The target was a phosphoribosyltransferase domain-containing protein from Micromonosporaceae.

Target sequence: MTSRTAQRTFTHRRVLRLTAHAYEQAVNLLAREVTNRIGPIEAIIGIANGGVPLSHSLAARLDARVLRVDAQHNPTDTIYTQATGHVTLDLRPLTTVLRDTRLLGNVLLVDDICGTGATIDALYPRLIPYLWAGSVVHTAVLCRNTGADYNPHLWIWDTDDWVHFPWEAPLPIATPVEDLAVPDTAQHH

Starting minibinder sequence: MVKTIDMVYAETRNGRFTVFLMEIDDEGGWTIIEEYTDMTEEDIKELKEELEAKGYEVTDELIDFYY

Backbone model:
């Protein structure tokens, strides 16, 4: 799999702002692409914290069960923070709900950003014990950072700077921003 | 293109492993193929050799089960 040496790309030219309207349209687009390319989804696993809103938004459109895993890649939430190369995972939110059962079918692993790919890469082998044979895990994110070594199955934007999501605290007034525009089609692996 | 199998395994008791086989498709999806329990290290080696003889490129990763 990919090396832990990958780093996120930030040009520092502006913050890429995802408005609430664009978010809703992007979720609609992503749900459509999931339906067309994959079919019915048994469960969506949100990678907390950033993937949790997306997981619920998608589940509402796809009529899918929502599960959660916690992942920490950065020691702080400071803007432009680079990954430390270590991913701390906590699967207890998922295992507590599953107990002795396993998932069967199409499973969608979601996050808001694929920064370096390290979180998805670390999570992949940890999820396998909770899936029955014949299951397929797919990945979907809103933003793929151009520095990533990993391509999700589906994503909407390639990004080369910090992304601001509509659920986050407002940006400082003087911050240069560029609003993300929703494309006609999602990108795919 | 050579078909690739990811072999993911973890020790469940001294010298014994549970082994999962995964296939990654051309679109990046992960299909869970098989699970083998109570495997020794020699059993794992033999399984890998069998898969390679069938033409697979095999990658493998030892993990700890998360608990």
């Amino acid at each position: 799999m990919t090396s832990r040496t990958a780093q996120r790309t930030f040009t520092h030219r502006r913050v890429l702002r995802l408005t609430a309207h664009a978010y809703e349209q992007a979720v609609n687009l992503l749900a459509r692409e999931v339906t067309n390319r994959i079919g019915p989804i048994e469960a969506i696993i949100g990678i907390a914290n950033g993937g949790v809103p997306l997981s619920h938004s998608l589940a509402a459109r796809l009529d899918a069960r929502v599960l959660r895993v916690d992942a920490q890649h950065n020691p702080t939430d400071t803007i432009y923070t680079q990954a430390t190369g270590h991913v701390t995972l906590d699967l207890r939110p998922l295992t507590t709900v599953l107990r002795d059962t396993r998932l069967l079918g199409n499973v969608l692993l979601v996050d808001d950003i694929c920064g370096t790919g390290a979180t998805i890469d670390a999570l992949y082998p940890r999820l396998i014990p909770y899936l029955w044979a014949g299951s397929v895990v797919h990945t979907a994110v809103l933003c793929r950072n151009t520095g990533a070594d990993y391509n999700p199955h589906l994503w909407i934007w390639d990004t080369d700077d910090w992304v601001h999501f509509p659920w986050e605290a407002p940006l400082p007034i003087a911050t240069p921003v560029e609003d993300l525009a929703v494309p006609d089609t999602a990108q795919h692996h | 293109m050579v078909k690739t199998i990811d072999m993911v395994y973890a020790e469940t008791r001294n010298g014994r492993f549970t082994v999962f086989l995964m296939e990654i498709d051309d679109e990046g999806g992960w299909t869970i193929i098989e699970e083998y329990t109570d495997m020794t290290e020699e059993d794992i080696k033999e399984l890998k050799e069998e898969l390679e003889a069938k033409g697979y490129e095999v990658t493998d990763e030892l993990i700890d089960f998360y608990y």

All structures and outcomes were computed rather than measured, each effect being judged by comparing predicted interfaces.

## Step 1: Positions 24, 32 and 35

Given Ile24→Ala, Ile32→Val and Glu35→Val, the binder was predicted to bind worse than the starting design, which remained the current lead. Ile24 had only grazed the target, but Ile32, on the binder's third strand, had rested against target Leu131, Ala133 and Ser135, and Glu35 had formed a salt bridge with target Arg102. No reliable pose emerged, leaving the cause unresolved.

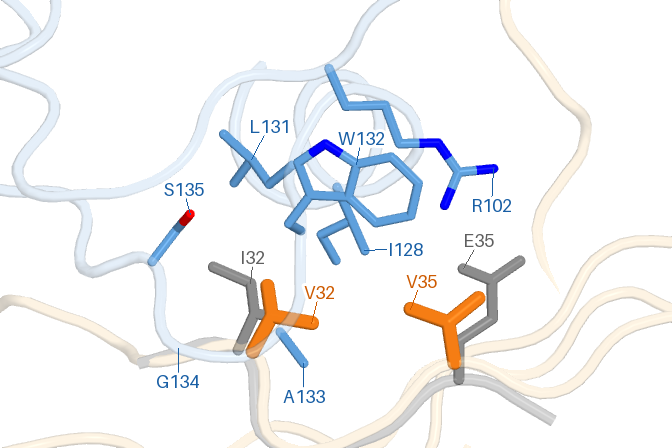
Ile32→Val and Glu35→Val with target Arg102, Leu131 and Ser135, showing old side chains in gray, new ones in orange and target residues in blue. In every panel, a dashed line is a polar contact in that particular model; the text goes by what most predictions agree on, which may be fewer bonds.

## Step 2: Positions 63 and 66

The Ile63→Val, Tyr66→Glu variant performed about on par with the current lead in the predictions and was not adopted. Val63 still met target Pro125 but no longer Arg126. Loop residue Glu66 lost the tyrosine's packing against target Asp90 and Leu91 while preserving a backbone hydrogen bond with Tyr130, suggesting that the ring contributed little.

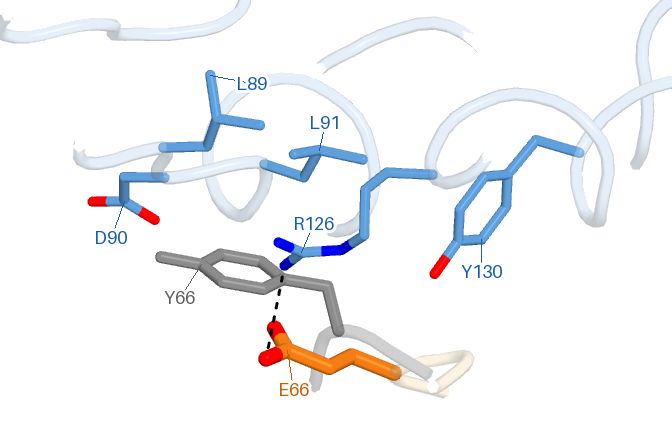
Tyr66→Glu with target Asp90, Leu91 and Tyr130.

## Step 3: Positions 27, 35 and 64

Relative to the current lead, Glu27→Met, Glu35→Gln and Asp64→Glu made the predicted interaction weaker and were discarded. The complex could not be modelled reliably. Loop residue Glu27 had hydrogen-bonded to target His153 and His189, and Asp64 had only brushed target Arg126. Losing the polar group at 27 or the charge at 35 may have been responsible.

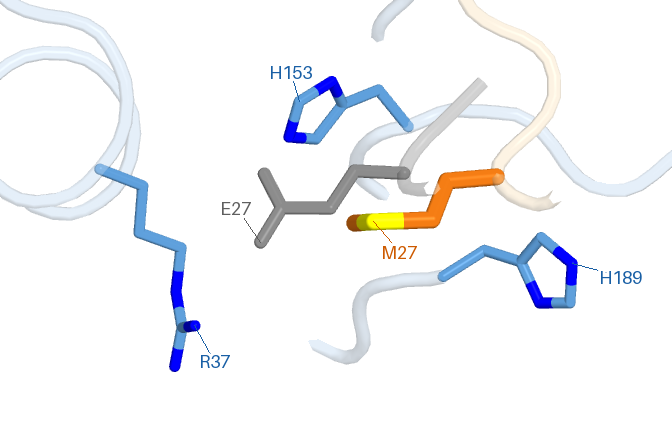
Glu27→Met with target Arg37, His153 and His189.

## Step 4: Positions 20 and 66

For Phe20→His with Tyr66→Glu, little change in affinity was predicted, and the current lead stood. On the second strand, His20 retained contact with target Ile128 but not Pro129, while Glu66 found no stable partner. At target Arg126, a new backbone hydrogen bond involving binder Asp64 may have offset lost packing from Ile63.

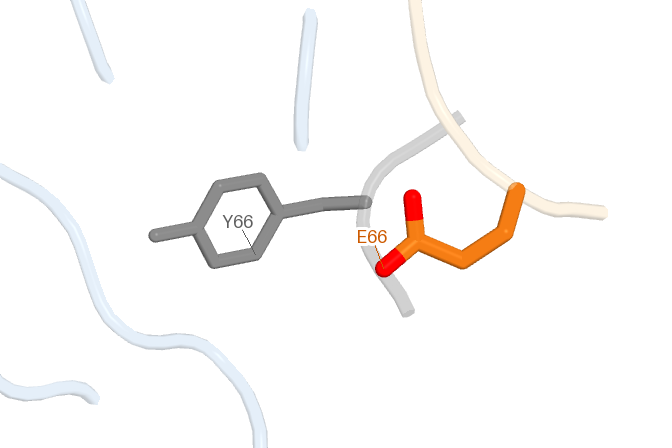
Tyr66→Glu, with the old binder superimposed on the new pose and no target residue near enough to draw.

## Step 5: Positions 20, 32 and 61

The binder bearing Phe20→Leu, Ile32→Tyr and Glu61→Ser was expected to engage the target less tightly than the current lead and was dropped. Its placement was uncertain. Glu61 had been peripheral, whereas Ile32 lay where binder and target backbones paired, so a bulky tyrosine there could have disturbed the pairing.

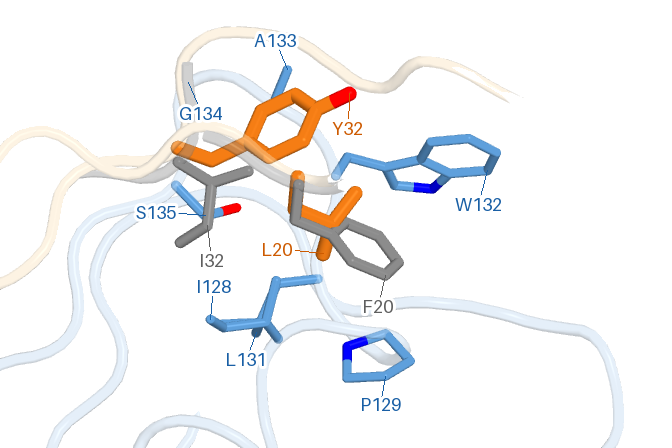
Ile32→Tyr and Phe20→Leu, superimposed on the earlier pose, with target Ile128, Pro129, Leu131 and Ser135.

## Step 6: Positions 20, 29 and 63

The Phe20→Ile, Gly29→Leu, Ile63→Val variant was predicted to associate less readily than the current lead and was set aside without a dependable pose. Gly29, on the third strand, had lightly touched target Val136 and Val137. As Val63 had been tolerated earlier, crowding at 29 or loss of the ring at 20 seemed likelier explanations.

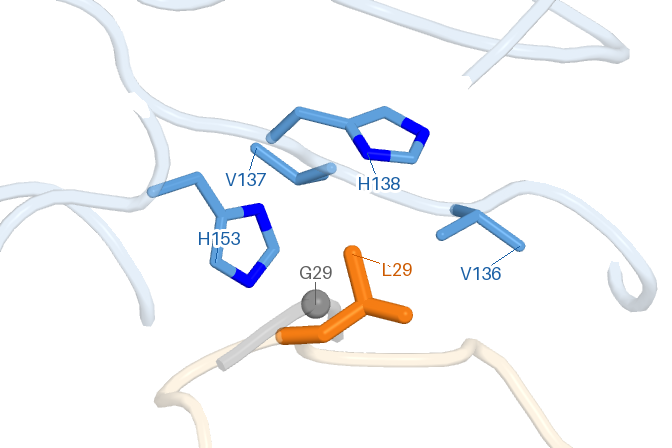
Gly29→Leu with target Val136, Val137, His138 and His153.

## Step 7: Positions 6, 29 and 61

With Asp6→Arg, Gly29→Tyr and Glu61→Leu, the binder was expected to bind worse, so the current lead was retained. Asp6, on the first strand, had hydrogen-bonded to target Tyr124. No trustworthy complex was obtained, although the result was again consistent with limited room at position 29.

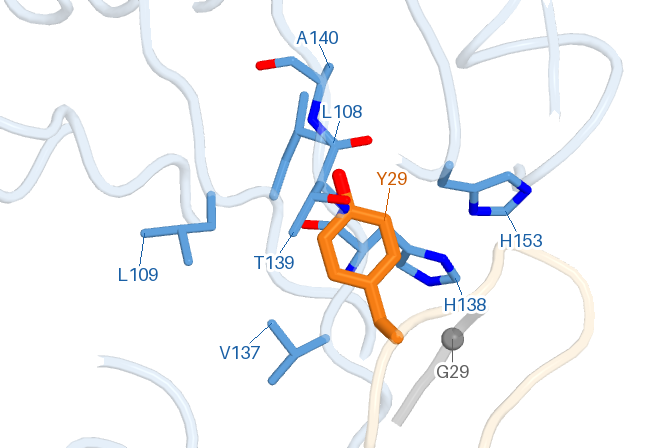
Gly29→Tyr, superimposed on the earlier pose, with target Val137, His138 and Thr139.

## Step 8: Positions 30 and 35

The Trp30→Leu, Glu35→Gln variant performed worse than the current lead in the predictions and was rejected. Trp30 had lain against target Tyr124 and Val137, pairing with the latter's backbone. Leucine offers less surface and glutamine cannot form a salt bridge, so either might explain why no convincing pose was found.

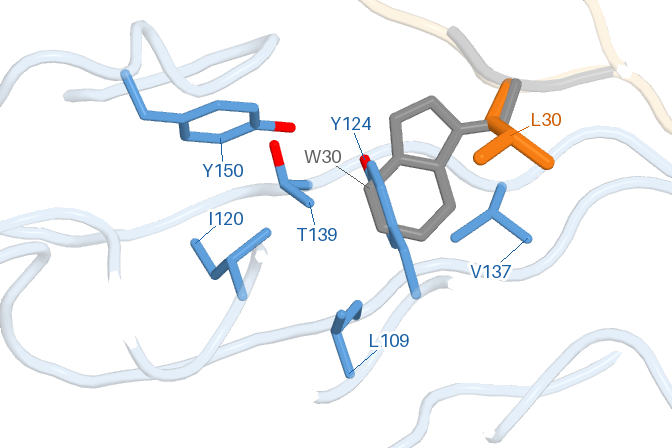
Trp30→Leu with target Leu109, Tyr124 and Val137.

## Step 9: Positions 6, 22 and 35

Together, Asp6→Glu, Met22→Ala and Glu35→Lys weakened the computed interaction and were not kept. The bound arrangement was again unresolved. Alanine would remove most of the side chain that had covered target Tyr124 and Ile128, and lysine would bring a positive charge toward target Arg102.

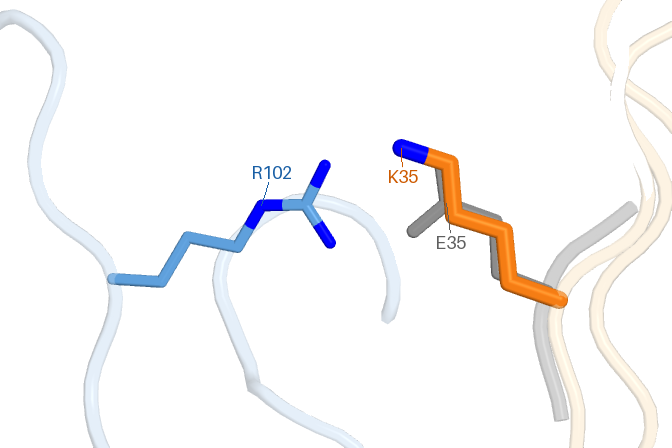
Glu35→Lys, superimposed on the earlier pose, with target Arg102.

## Step 10: Positions 6 and 31

For Asp6→Leu with Thr31→Val, an affinity gain was predicted, and this variant became the current lead. Leu6 gave up the hydrogen bond to target Tyr124 and only brushed Pro125, which binder Ile63 ceased to contact. Val31 rested on target Val136 as threonine had. Replacing its hydroxyl with a methyl may have suited that nonpolar neighbor, although neither substitution was tested alone.

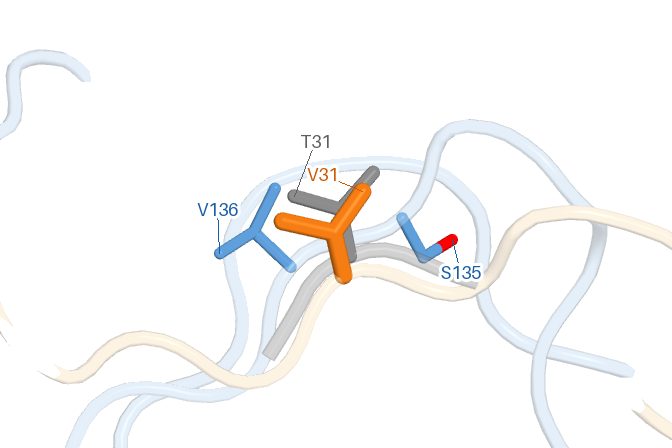
Thr31→Val with target Ser135 and Val136.

## Step 11: Positions 20, 61 and 65

The binder bearing Phe20→His, Glu61→Tyr and Phe65→Leu was modelled as engaging less tightly than the current lead and was not retained. His20 and Leu65 preserved their predecessors' contacts around target Pro129. On the fourth strand, Tyr61 still met target Pro125 but lacked the salt bridge to Arg126 that Glu61 made in the current lead, a possible cost in this background.

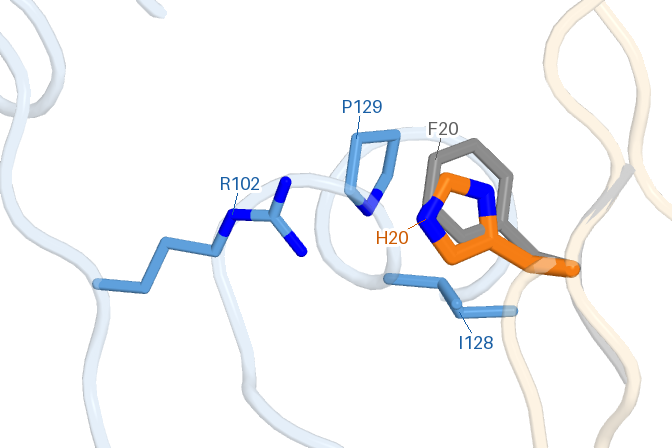
Phe20→His with target Arg102, Ile128 and Pro129.

## Step 12: Positions 8 and 66

The Val8→Ile, Tyr66→Glu variant was predicted to associate more readily and replaced the current lead. Ile8 met the same target residues, Pro125 and Ile128, and its extra carbon may have improved the fit. Glu66 made a backbone hydrogen bond with target Tyr130, whereas Tyr66 had by now lacked a stable partner. The gain came despite loss of binder Glu61's salt bridge.

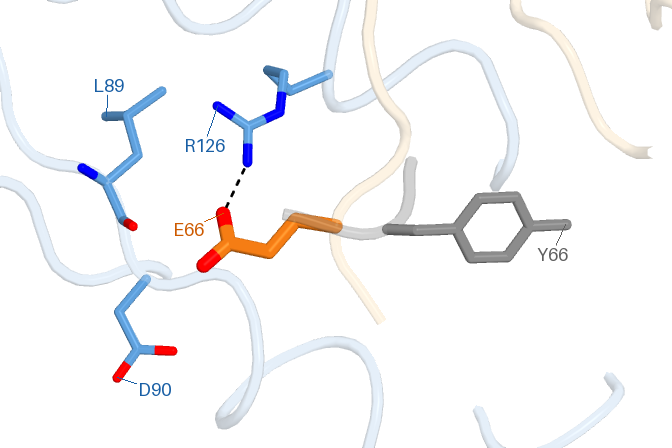
Tyr66→Glu, with the old binder superimposed on the new pose, beside target Leu89, Asp90 and Arg126.

## Step 13: Positions 20, 22 and 32

Given Phe20→His, Met22→Val and Ile32→Val, the binder was predicted to bind better, and all three were carried forward. His20 and Val22 maintained their contacts around target Ile128. Val32 preserved backbone pairing with target Gly134 and Ser135 while trading packing on Ser135 for Trp132. Binder Trp30 also reached target Ile128, Ile63 regained Arg126, and Glu27 added a backbone hydrogen bond with His153. The smaller side chains may have allowed a closer approach.

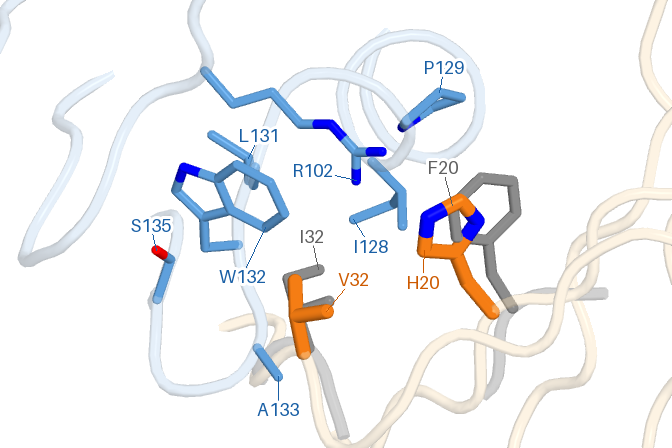
Ile32→Val and Phe20→His with target Ile128, Pro129, Leu131 and Trp132.

## Step 14: Positions 27 and 61

The Glu27→Pro, Glu61→Ala variant performed far worse than the current lead in the predictions and was discarded. Pro27 touched target His189 but lost both hydrogen bonding and packing with His153. Ala61 lacked the glutamate's contact with target Pro125 and its salt bridge to Arg126, which had reappeared in the current lead. Binder Trp30 also withdrew from target Pro125 and Ile128, suggesting a wider disturbance, perhaps because proline constrained the preceding loop.

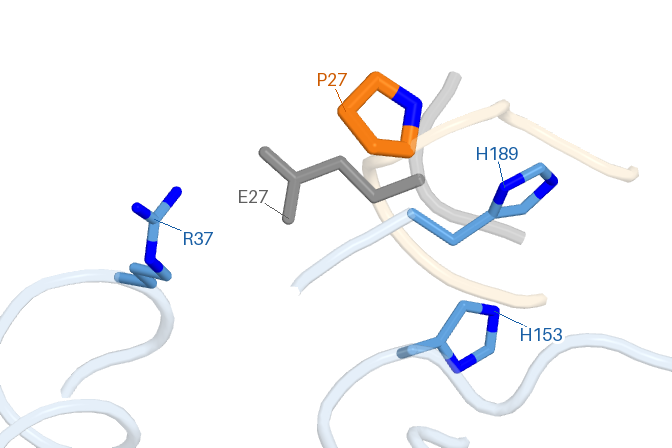
Glu27→Pro with target Arg37, His153 and His189.

## Step 15: Positions 33, 66 and 67

Relative to the current lead, Ile33→Tyr, Glu66→Ile and Tyr67→Trp made the predicted interaction weaker and were dropped. Positions 33 and 66 touched the target only lightly before and after. The terminal Trp67 gained packing against target Leu91, Arg92 and Thr95, so the contacts did not explain the decline.

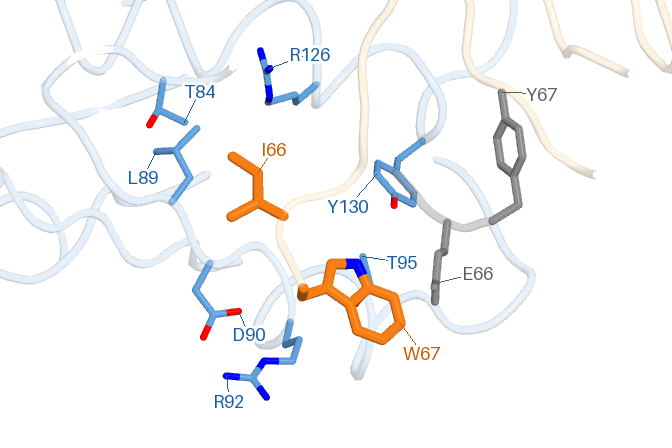
Tyr67→Trp and Glu66→Ile, with the old binder superimposed on the new pose, beside target Leu89, Arg92 and Thr95.

## Step 16: Positions 61, 63 and 65

For Glu61→Tyr, Ile63→Val and Phe65→Leu, an affinity gain was predicted, and the variant was adopted. Tyr61 stayed against target Pro125 without the salt bridge, while Val63 and Leu65 kept their predecessors' contacts. Binder Ile8 gained contact with target Ile128, and Glu66 with Leu91, despite approaching the like-charged Asp90. Tyr61 and Leu65 had both featured in step 11, so their effect apparently depended on the surrounding residues.

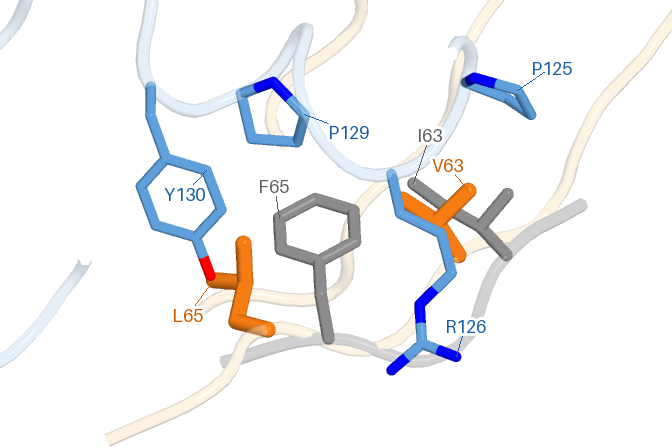
Ile63→Val and Phe65→Leu with target Pro125, Arg126, Pro129 and Tyr130.

## Requirements of the interface

The design from step 16 was the best overall, with a confidently modelled interface and far better predicted binding than the start.

Final sequence: MVKTILMIYAETRNGRFTVHLVEIDDEGGWVVIEEYTDMTEEDIKELKEELEAKGYEVTDYLVDLEY

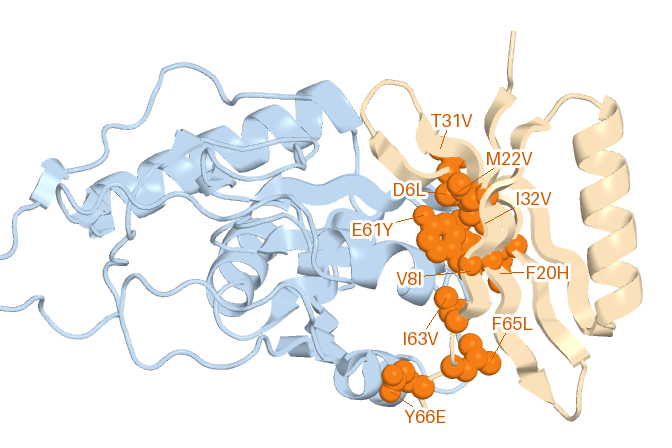
The final complex, with the target pale blue, the binder pale orange and side chains differing from the start as orange spheres.

The predictions favored a binder strand paired with the target backbone at Gly134, Ser135 and Val137, carrying a large aromatic residue at position 30 and compact, nonpolar valines at 31 and 32. Beside it, target Pro125, Ile128 and Pro129 were covered by moderately sized aliphatic residues at binder positions 8, 22, 63 and 65, with histidine at 20 and tyrosine at 61. Binder glutamates supplied the polar contacts: Glu27 with target His153, Glu35 with Arg102, and Glu66 with Arg126.

The predictions disfavored variants that replaced Glu27, Trp30 or Glu35, enlarged Gly29, or placed tyrosine at 32, and extra packing at the C-terminus brought no net benefit. Because substitutions were always made in groups, each preference remained an inference.